User: How does a nanobody grip a surface where aromatic rings sit among charged and polar groups, so that burying one risks stranding another? The target is a urease operon transcriptional activator from Oscillospiraceae.

Target sequence: MELHALGLNYSHDGSFDIRRPNGSGDNLLLIFKSSAVVRLHGREYSVSPDSAILYKKGTEQIYRACKGFYINHWLHFDCDDMLTRDYSLPYDTIFMLSDAEKTEDILSTISRLSLSESGRREDYIELMLRMLLIRLGEEYSLSKSGQPPRKRSHYADALERLRADIYSSPSGSRNIADMAKTLSVSPSHFQYLYTSRFGVSCYEDILCARMKNAEYYLLSTDMTVKNIAAVCGYENDVHFMRQFKRKYNMTPSQFRFKNKK

Starting nanobody: QVQLQESGGGLVQAGGSLRLSCAASGNISINSAMGWYRQAPGKERELVAGISSDGLTKYADSVKGRFTISRDNAKNTVYLQMNSLKPEDTAVYYCAVSLDGGFSRRGQYDYWGQGTQVTVSS

The two are predicted to dock like this:
């Protein structure tokens, strides 16, 4: 197995529309975090948040936003067909995740490993990819047992749009009180609704989205750390440095030096 | 919809430099991946350089150390700085975008530019 690329909490607007009639040239795992439309075997399906699909190499990949926003996790990799068979994980089949948080934890670990300098990095990634396939096979088996999906809150669409906005534009003003007001709930009730829906706090998502932007600018540009902090929504680069070091256990400059090619 | 326009190609002597630009019209998020591919006559299109959505860069072995890919999100533009050009770099260079933020070696990108000719004379 070989990892090509992955993305967590990728956010797009309502114009998002993937049309790959011959696939991506590799295997693709999608975990939808918003409602979407997927075309499979000549038919269109409406999929719910926390639906998953593993595309076989060469299968058409046709999926799009069906609301004004779209968010997913995705993984491009080469997969051994014998392993997916051994783990009872079908290709080209939509199924529901009953515990998306466990799957997301594995994906987050793979993401951190892909940025590491360990001499064993590829070995660790392969082990984590195998754990992911095992977990997905278990989730598929649970979906076949008739376990019902969780009921959808009437706040669900607004919360999903808000999360997509956080990951697409994290540098803006992200005041909890203002976000709660847009849903006509108290700040504490907003925090409860958000955490119940996504398994993480709104503050943690804002932090992760800002740090994801910081990674991008550190690796893809020659911008100064001060300018990166500003673009990521920090007025104080000391605060940015502290949060970055807490999350990555190194300074932004050290991160750039170790990972920029 | 996204449209890609390459520029900066042309004729250059070996050892020279060119800078290719690819401007994207439409909404290209920071979450998109962008890359440069090339196709010489009679050959398959190959990856030259790519930037993933996570800011990771990849280069073909034949261009490492000579070519640099960069991206300006404010301008929705990706650049390819090509130094120490060789006659074997002669090809049509294509800009590509992957909307999901990933890219594959096989070039299943979502949008492609029209291409710009680069010719390196000896």
């Amino acid at each position: 197995m070989e990892l090509h690329a992955l993305g967590l909490n990728y956010s797009h607007d309502g114009s998002f529309d993937i049309r790959r009639p011959n696939g991506s040239g590799d295997n693709l795992l999608l975990i939808f975090k918003s409602s979407a439309v997927v075309r499979l075997h000549g038919r269109e399906y409406s999929v719910s948040p926390d639906s998953a699909i593993l595309y076989k190499k060469g299968t058409e990949q046709i999926y799009r936003a069906c609301k004004g926003f779209y968010i997913n996790h995705w993984l491009h990799f080469d997969c051994d067909d014998m392993l997916t068979r051994d783990y009872s994980l079908p290709y080209d089949t939509i199924f529901m995740l009953s515990d998306a948080e466990k799957t997301e934890d594995i994906l987050s670990t793979i993401s951190r490993l892909s940025l590491s300098e360990s001499g064993r990095r590829e070995d660790y990634i392969e082990l984590m990819l195998r754990m992911l396939l095992i977990r997905l096979g278990e989730e598929y088996s649970l979906s076949k047992s008739g376990q019902p999906p969780r009921k959808r809150s009437h706040y669900a669409d607004a919360l999903e749009r808000l999360r997509a906005d956080i990951y697409s534009s994290p540098s803006g003003s992200r005041n909890i009180a203002d976000m709660a007001k847009t849903l006509s709930v108290s700040p504490s009730h907003f925090q409860y609704l958000y955490t119940s829906r996504f398994g993480v706090s709104c503050y943690e998502d804002i932090l992760c989205a800002r740090m994801k932007n910081a990674e991008y600018y550190l690796l893809s540009t020659d911008m100064t750390v001060k300018n990166i902090a500003a673009v990521c929504g920090y007025e104080n680069d000391v605060h940015f440095m502290r949060q970055f070091k807490r999350k990555y256990n190194m300074t932004p400059s050290q991160f750039r030096f170790k990972n920029k090619k | 919809q996204v449209q890609l326009q390459e520029s900066g190609g042309g004729l250059v002597q070996a050892g020279g430099s060119l800078r290719l630009s690819c401007a994207a019209s439409g909404n290209i998020s920071i979450n998109s991946a962008m890359g440069w591919y090339r196709q010489a006559p009679g050959k398959e299109r190959e990856l030259v350089a790519g930037i993933s959505s996570d800011g990771l860069t990849k280069y073909a072995d034949s261009v490492k150390g000579r070519f640099t890919i960069s991206r300006d999100n404010a301008k929705n533009t990706v650049y390819l700085q090509m130094n120490s050009l060789k006659p074997e770099d002669t090809a049509v260079y294509y800009c590509a975008v992957s909307l999901d933020g990933g890219f594959s070696r096989r070039g299943q990108y979502d949008y492609w530019g029209q291409g710009t000719q680069v010719t390196v004379s000896s």

Expert: It has to pair the polar groups while covering the rings. Initially, the binder's CDR3 uses Asp100 and Asp110 to form salt bridges with target Arg20, and Asp100 also hydrogen-bonds to target Trp74 and His76. CDR1 and CDR2 meet target Tyr10, and the framework rests against target Tyr216. Numbering is sequential along each chain, not by an antibody scheme. All structures and binding outcomes here are computed predictions, not measurements.

User: Suppose the binder takes Leu99Trp, Gly102Phe and Ser104Thr. What happens to binding?

Expert: Binding is predicted to decrease. Leu99 originally packs against target Ile18, Gly102 skims target Trp74 and His76, and Ser104 hydrogen-bonds to the backbone of target Ser24. The variant has no reliable pose, so crowding is only a guess. The starting design remains the incumbent, the best so far.

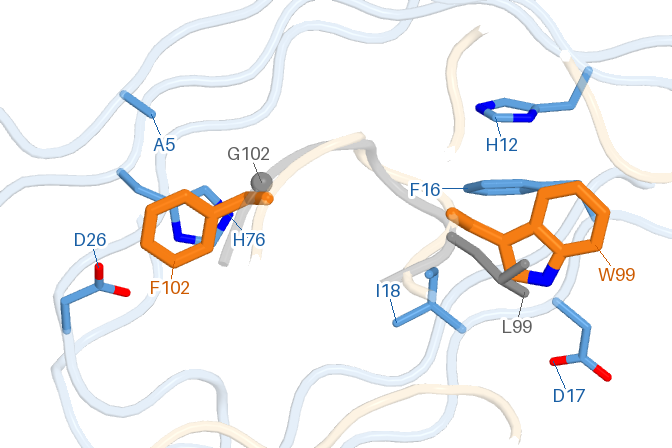
Leu99Trp and Gly102Phe near target Ile18 and His76, with old side chains gray, new ones orange and target residues blue. Throughout, dashed lines are the polar contacts of just the one model drawn; some don't hold up in repeat predictions, and the text doesn't count them.

User: Characterise the outcome of Leu56Asp, Leu99Val and Asp100Tyr.

Expert: Severely impaired binding is predicted, with no dependable pose. Tyrosine cannot reproduce Asp100's salt bridge to target Arg20, a plausible cost, but the leucine changes may contribute too.

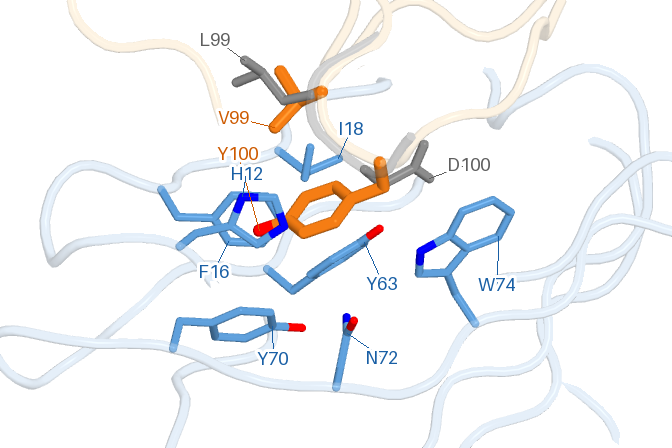
Asp100Tyr and Leu99Val laid onto the earlier design's pose, near target Ile18, Tyr63 and Trp74.

User: What is expected of Gly102Tyr relative to the incumbent?

Expert: Binding is likely improved, and this becomes the incumbent. Where glycine hardly makes contact, tyrosine packs against target His4, Ala5, Asp26, Trp74 and His76 and hydrogen-bonds to Asp26. A ring with a polar tip seems to suit this mixed patch. Binder Asn31 also gains a hydrogen bond to target Lys212.

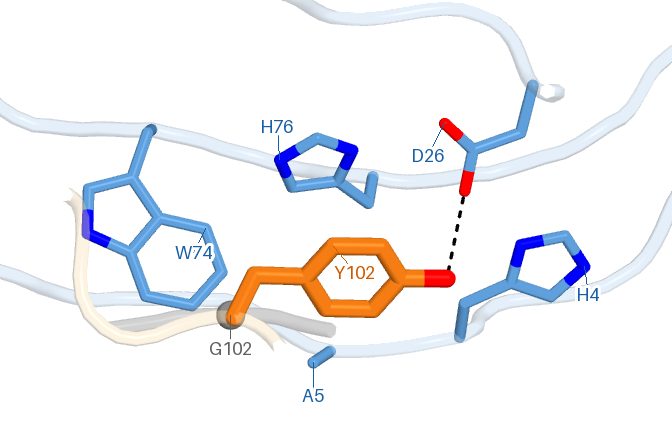
Gly102Tyr among target His4, Ala5, Asp26, Trp74 and His76.

User: What happens to binding if Ser98Asp, Asp100Met and Asp110Ser go in?

Expert: Predicted binding drops sharply, and no clear pose emerges. In the incumbent, all three positions engage target Arg20, Ser98 by a hydrogen bond and the aspartates by salt bridges. A new carboxylate at 98 apparently cannot make up for those removed.

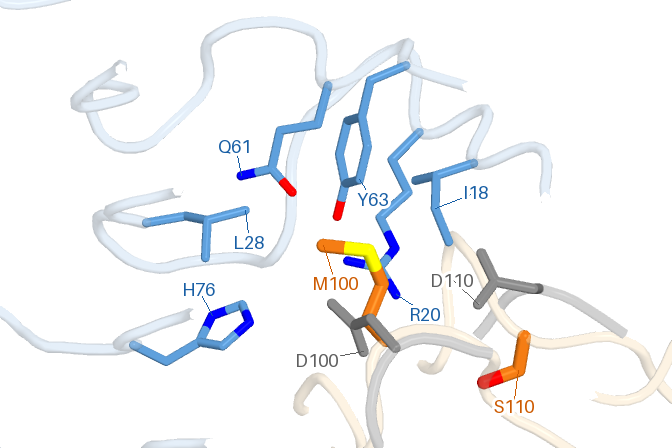
Asp100Met and Asp110Ser laid onto the earlier design's pose, near target Ile18, Arg20 and His76.

User: How would you characterise Ser29Ala, Ile30Ser and Asn31Thr?

Expert: Modelled binding is greatly impaired, and the placement is uncertain. Ser29 and Ile30 only graze the target, whereas Asn31 packs on target Tyr10 and hydrogen-bonds to Lys212 and the Ser11 backbone. Shorter, branched threonine may miss those partners, though its effect is not isolated.

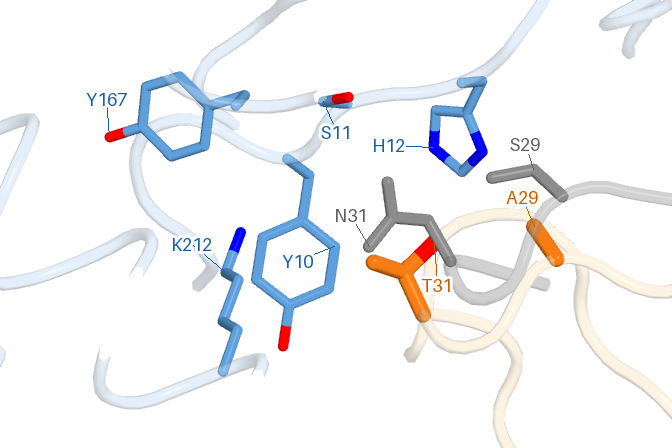
Asn31Thr and Ser29Ala beside target Tyr10, Ser11, His12 and Lys212.

User: Report the expected outcome of Ser53Ala, Leu99Tyr and Ser104Gly.

Expert: Binding is likely weaker than the incumbent's. Alanine lacks the hydroxyl with which Ser53 bonds to target Tyr10, tyrosine replaces a leucine lying against target Phe16 and Ile18, and glycine may loosen CDR3. Without a trustworthy pose, the cause stays open.

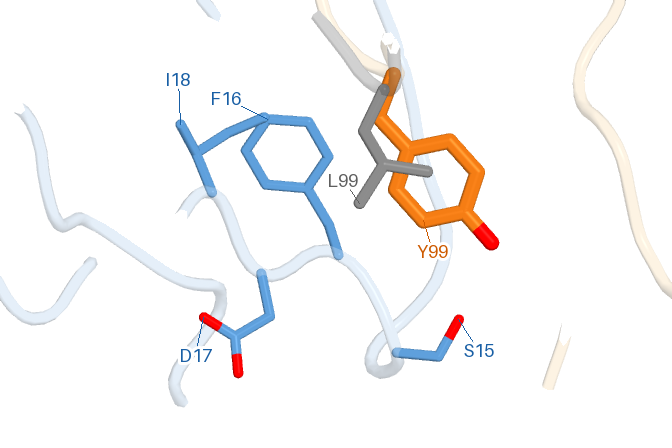
Leu99Tyr beside target Phe16, Asp17 and Ile18.

User: Suppose Tyr102Ala, Ser104Ala and Gln108His go in together. What happens?

Expert: Predicted binding increases substantially, making this the incumbent. Ala102 still packs on target Trp74 and His76, and Ala104 now meets target His4. Replacing a loosely placed glutamine, His108 packs on target His76, hydrogen-bonds to it and Asp26, and makes a backbone hydrogen bond with Arg20. Histidine may be taking over the tyrosine's polar role, though the credit belongs to the set. Binder Asp54 also gains a backbone-to-backbone hydrogen bond with target Tyr216.

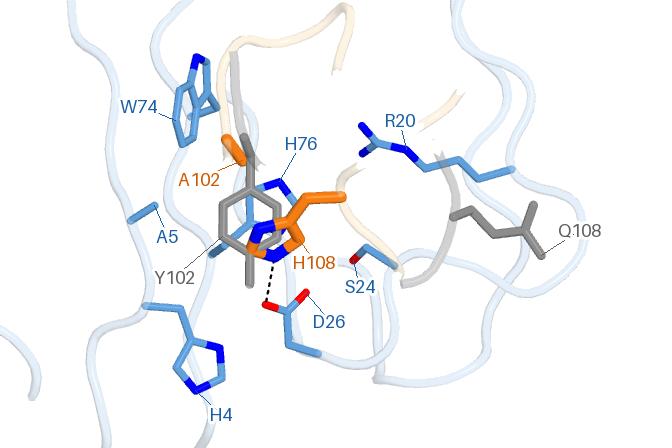
Tyr102Ala and Gln108His among target Arg20, Asp26, Trp74 and His76.

User: Characterise the outcome of Ala102Trp.

Expert: Strongly impaired binding is predicted. Tryptophan touches more than alanine, adding target His4, Ala5 and Asp26, but lacks the earlier tyrosine's hydrogen bond to Asp26. Binder Asp54 and Leu56 also lose packing on target Glu215 and Leu115, respectively. Since tyrosine helps before His108 is present, the inference is that a large ring may now compete for the same patch.

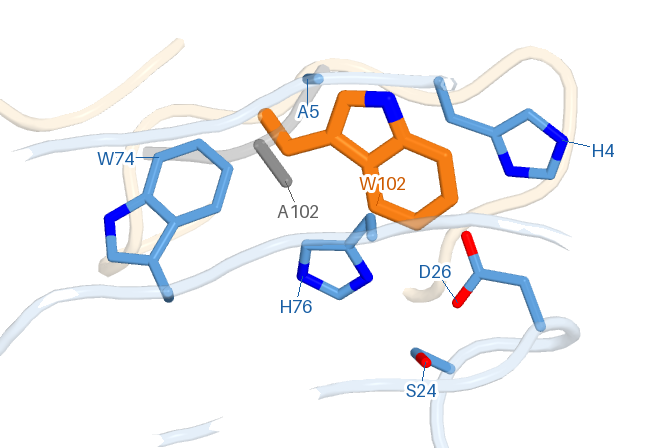
Ala102Trp among target His4, Asp26, Trp74 and His76.

User: How should Asn27Ser, Gly55Ile and His108Leu compare with the incumbent?

Expert: Binding is expected to be much weaker. Leu108 still packs on target His76 but loses histidine's hydrogen bonds, and Ser27 gives up packing on target Ser15. Ile55 gains contact with target Glu215, Leu219 and Phe255, while neighbouring Asp54 loses its backbone bond to target Tyr216. Added hydrophobic contact seems poor compensation for the polar links.

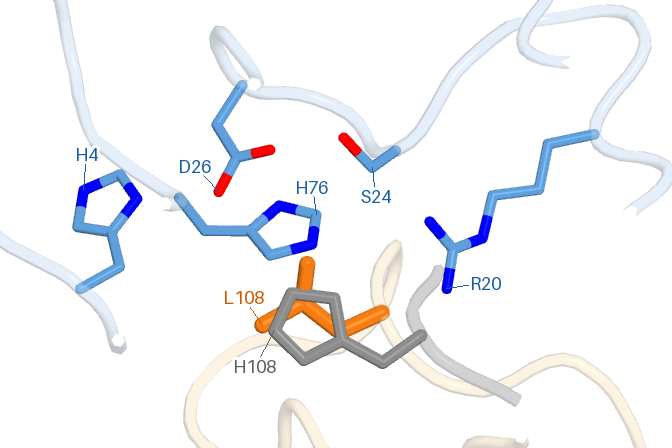
His108Leu near target Arg20, Asp26 and His76.

User: What happens to binding with Gly101Trp alone?

Expert: It falls steeply in the prediction, which settles on no pose. Gly101 lies just within reach of target Tyr10 and Trp74. There may be no room for an indole, or the loop may need glycine's backbone freedom.

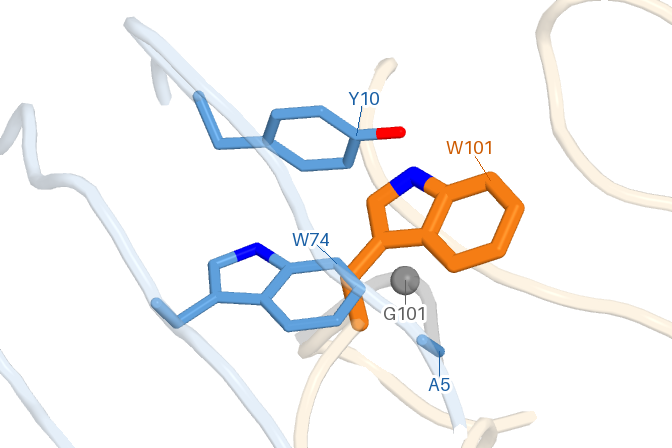
Gly101Trp laid onto the earlier design's pose, near target Ala5, Tyr10 and Trp74.

User: Characterise Asp54Gly, Ser98Asp and Gly107Thr.

Expert: Computed binding is heavily impaired. The charges look helpful: Gly54 removes a carboxylate near target Glu215, and Asp98 gains a salt bridge to target Arg20. Thr107 stays peripheral. However, binder positions 54 and 71 both lose backbone hydrogen bonds with target Tyr216, and binder Arg105 approaches the like-charged Arg20. Those costs may outweigh the gains.

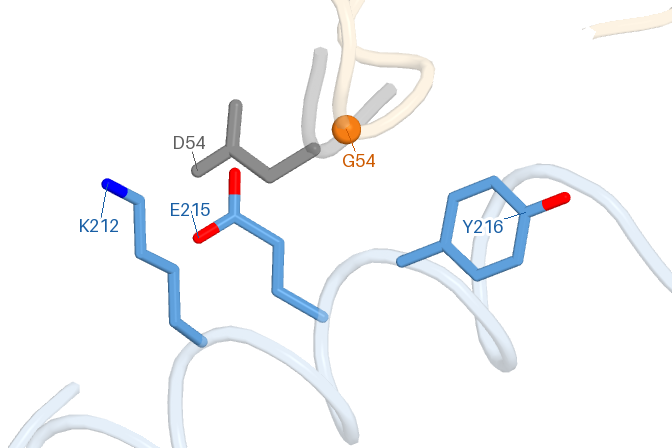
Asp54Gly beside target Lys212, Glu215 and Tyr216.

User: What is the expected outcome of Gly55Lys, Leu99Asn and Asp110Ser?

Expert: Binding is likely impaired relative to the incumbent. Ser110 forfeits the salt bridge to target Arg20, and Asn99 loses leucine's packing on target Ile18. Lys55 reaches target Tyr216 and Ser220, but binder Asp54 and Arg71 lose their backbone bonds with Tyr216, suggesting that a side chain at 55 may displace its neighbours.

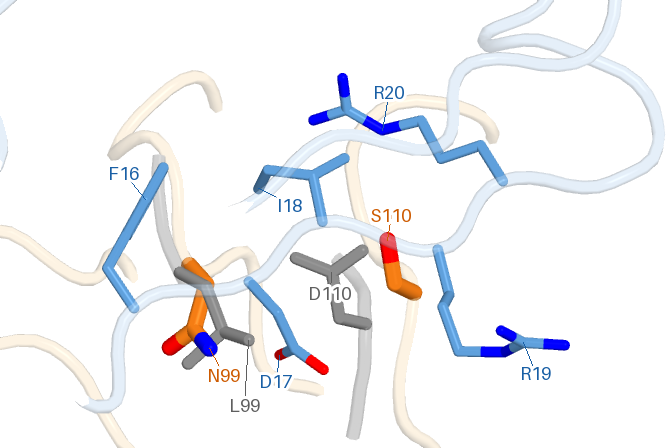
Leu99Asn and Asp110Ser near target Phe16, Ile18 and Arg20.

User: If Asp54Trp, Tyr59Asp and His108Thr go in, what happens?

Expert: Modelled binding decreases. Trp54 keeps the backbone bond to target Tyr216 and packs on Lys212 and Asn213, but binder Arg71 loses its hold on Tyr216. Asp59 gives up tyrosine's packing on target Lys261 without forming a salt bridge. Thr108 loses the hydrogen bonds to target Asp26 and His76, although binder Arg105 now pairs with Asp26. Any of these losses could matter.

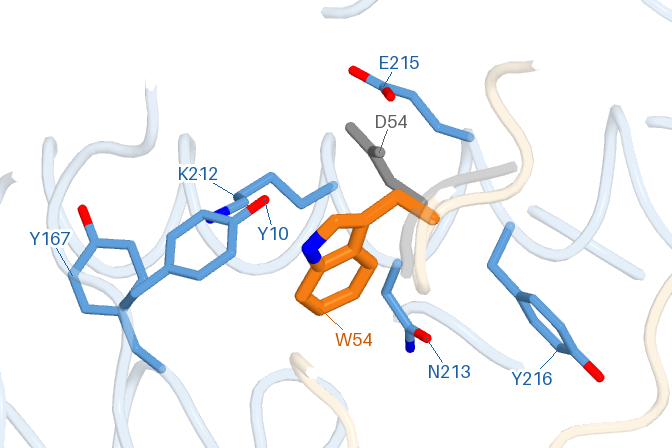
Asp54Trp near target Lys212, Asn213, Glu215 and Tyr216.

User: Characterise the outcome of Ser29Thr, Asp54Leu and Ala102Gln.

Expert: Far poorer binding is predicted, with no credible pose. In the incumbent, Ser29 hydrogen-bonds to target His12, Asp54 adjoins target Glu215 and Tyr216, and Ala102 rests on target Trp74 and His76. Glutamine might crowd binder His108, but the changes cannot be separated.

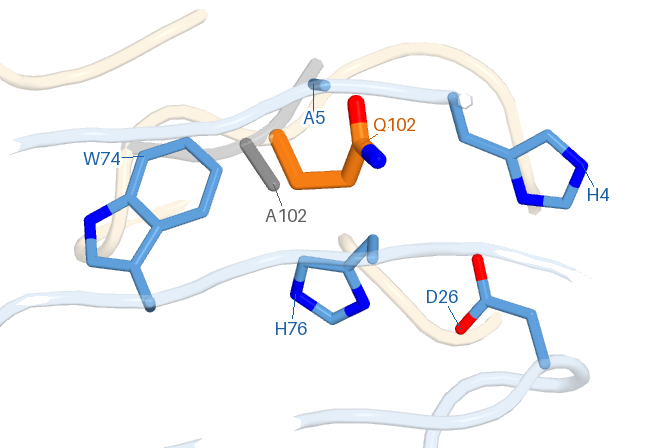
Ala102Gln near target Asp26, Trp74 and His76.

User: Report the expected outcome of Ser32Asn, Ser53Tyr and Leu99Gln.

Expert: Binding is likely improved, and this becomes the incumbent. The changed residues' contacts do not explain it: position 32 has no stable partner before or after, Tyr53 only brushes target Tyr216, and Gln99 loses packing on target Ile18. CDR1 may be settling better, since binder Asn27 gains hydrogen bonds to target Ser15, and binder Ser29 trades its bond to target His12 for packing on Phe16.

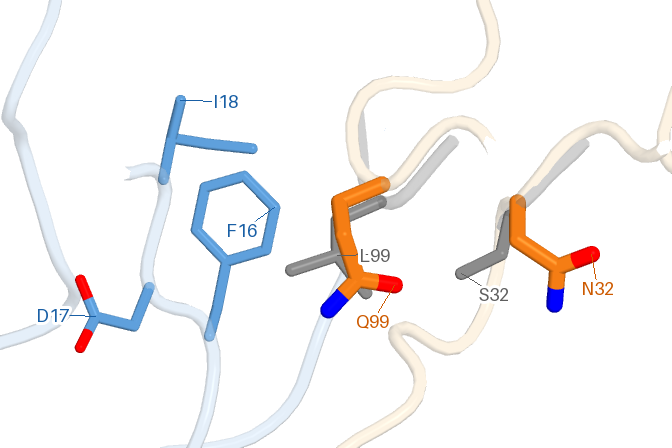
Leu99Gln and Ser32Asn, with target Phe16, Asp17 and Ile18.

User: Which design is best overall, and what does this target want?

Expert: That last variant, carrying Ser32Asn, Ser53Tyr, Leu99Gln, Gly102Ala, Ser104Ala and Gln108His. It is predicted to bind far better than the start, with a confidently modelled interface.

Final nanobody: QVQLQESGGGLVQAGGSLRLSCAASGNISINNAMGWYRQAPGKERELVAGISYDGLTKYADSVKGRFTISRDNAKNTVYLQMNSLKPEDTAVYYCAVSQDGAFARRGHYDYWGQGTQVTVSS

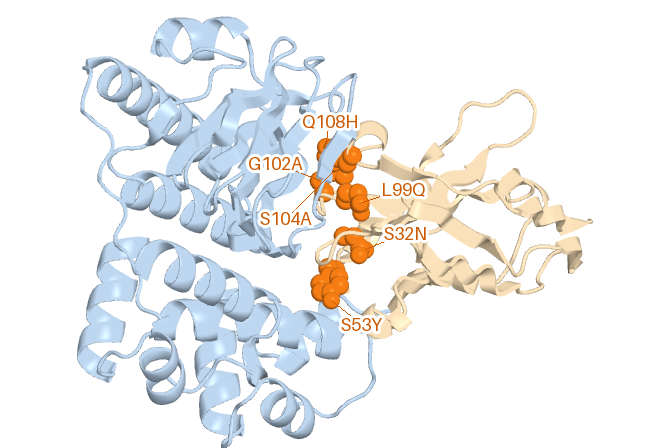
The whole final complex, with the target pale blue, the binder pale orange and side chains that differ from the start as orange spheres.

The predictions favor carboxylates at binder positions 100 and 110 facing target Arg20, and a hydrogen-bonding ring, His108, against target Asp26 and His76, accompanied by alanines at 102 and 104. They also favor polar Asn27 and Asn31 along target Ser15, Tyr10 and Ser11, with binder Asp54, Arg71 and Asn73 gathered around target Tyr216. Position 99 need not be hydrophobic. Most of these preferences come from grouped changes and remain inferences.

The clearest things to avoid are tryptophan at 101, and at 102 once His108 is present. More tentatively, the predictions favor keeping Gly55, and preserving hydrogen bonds over adding bulk.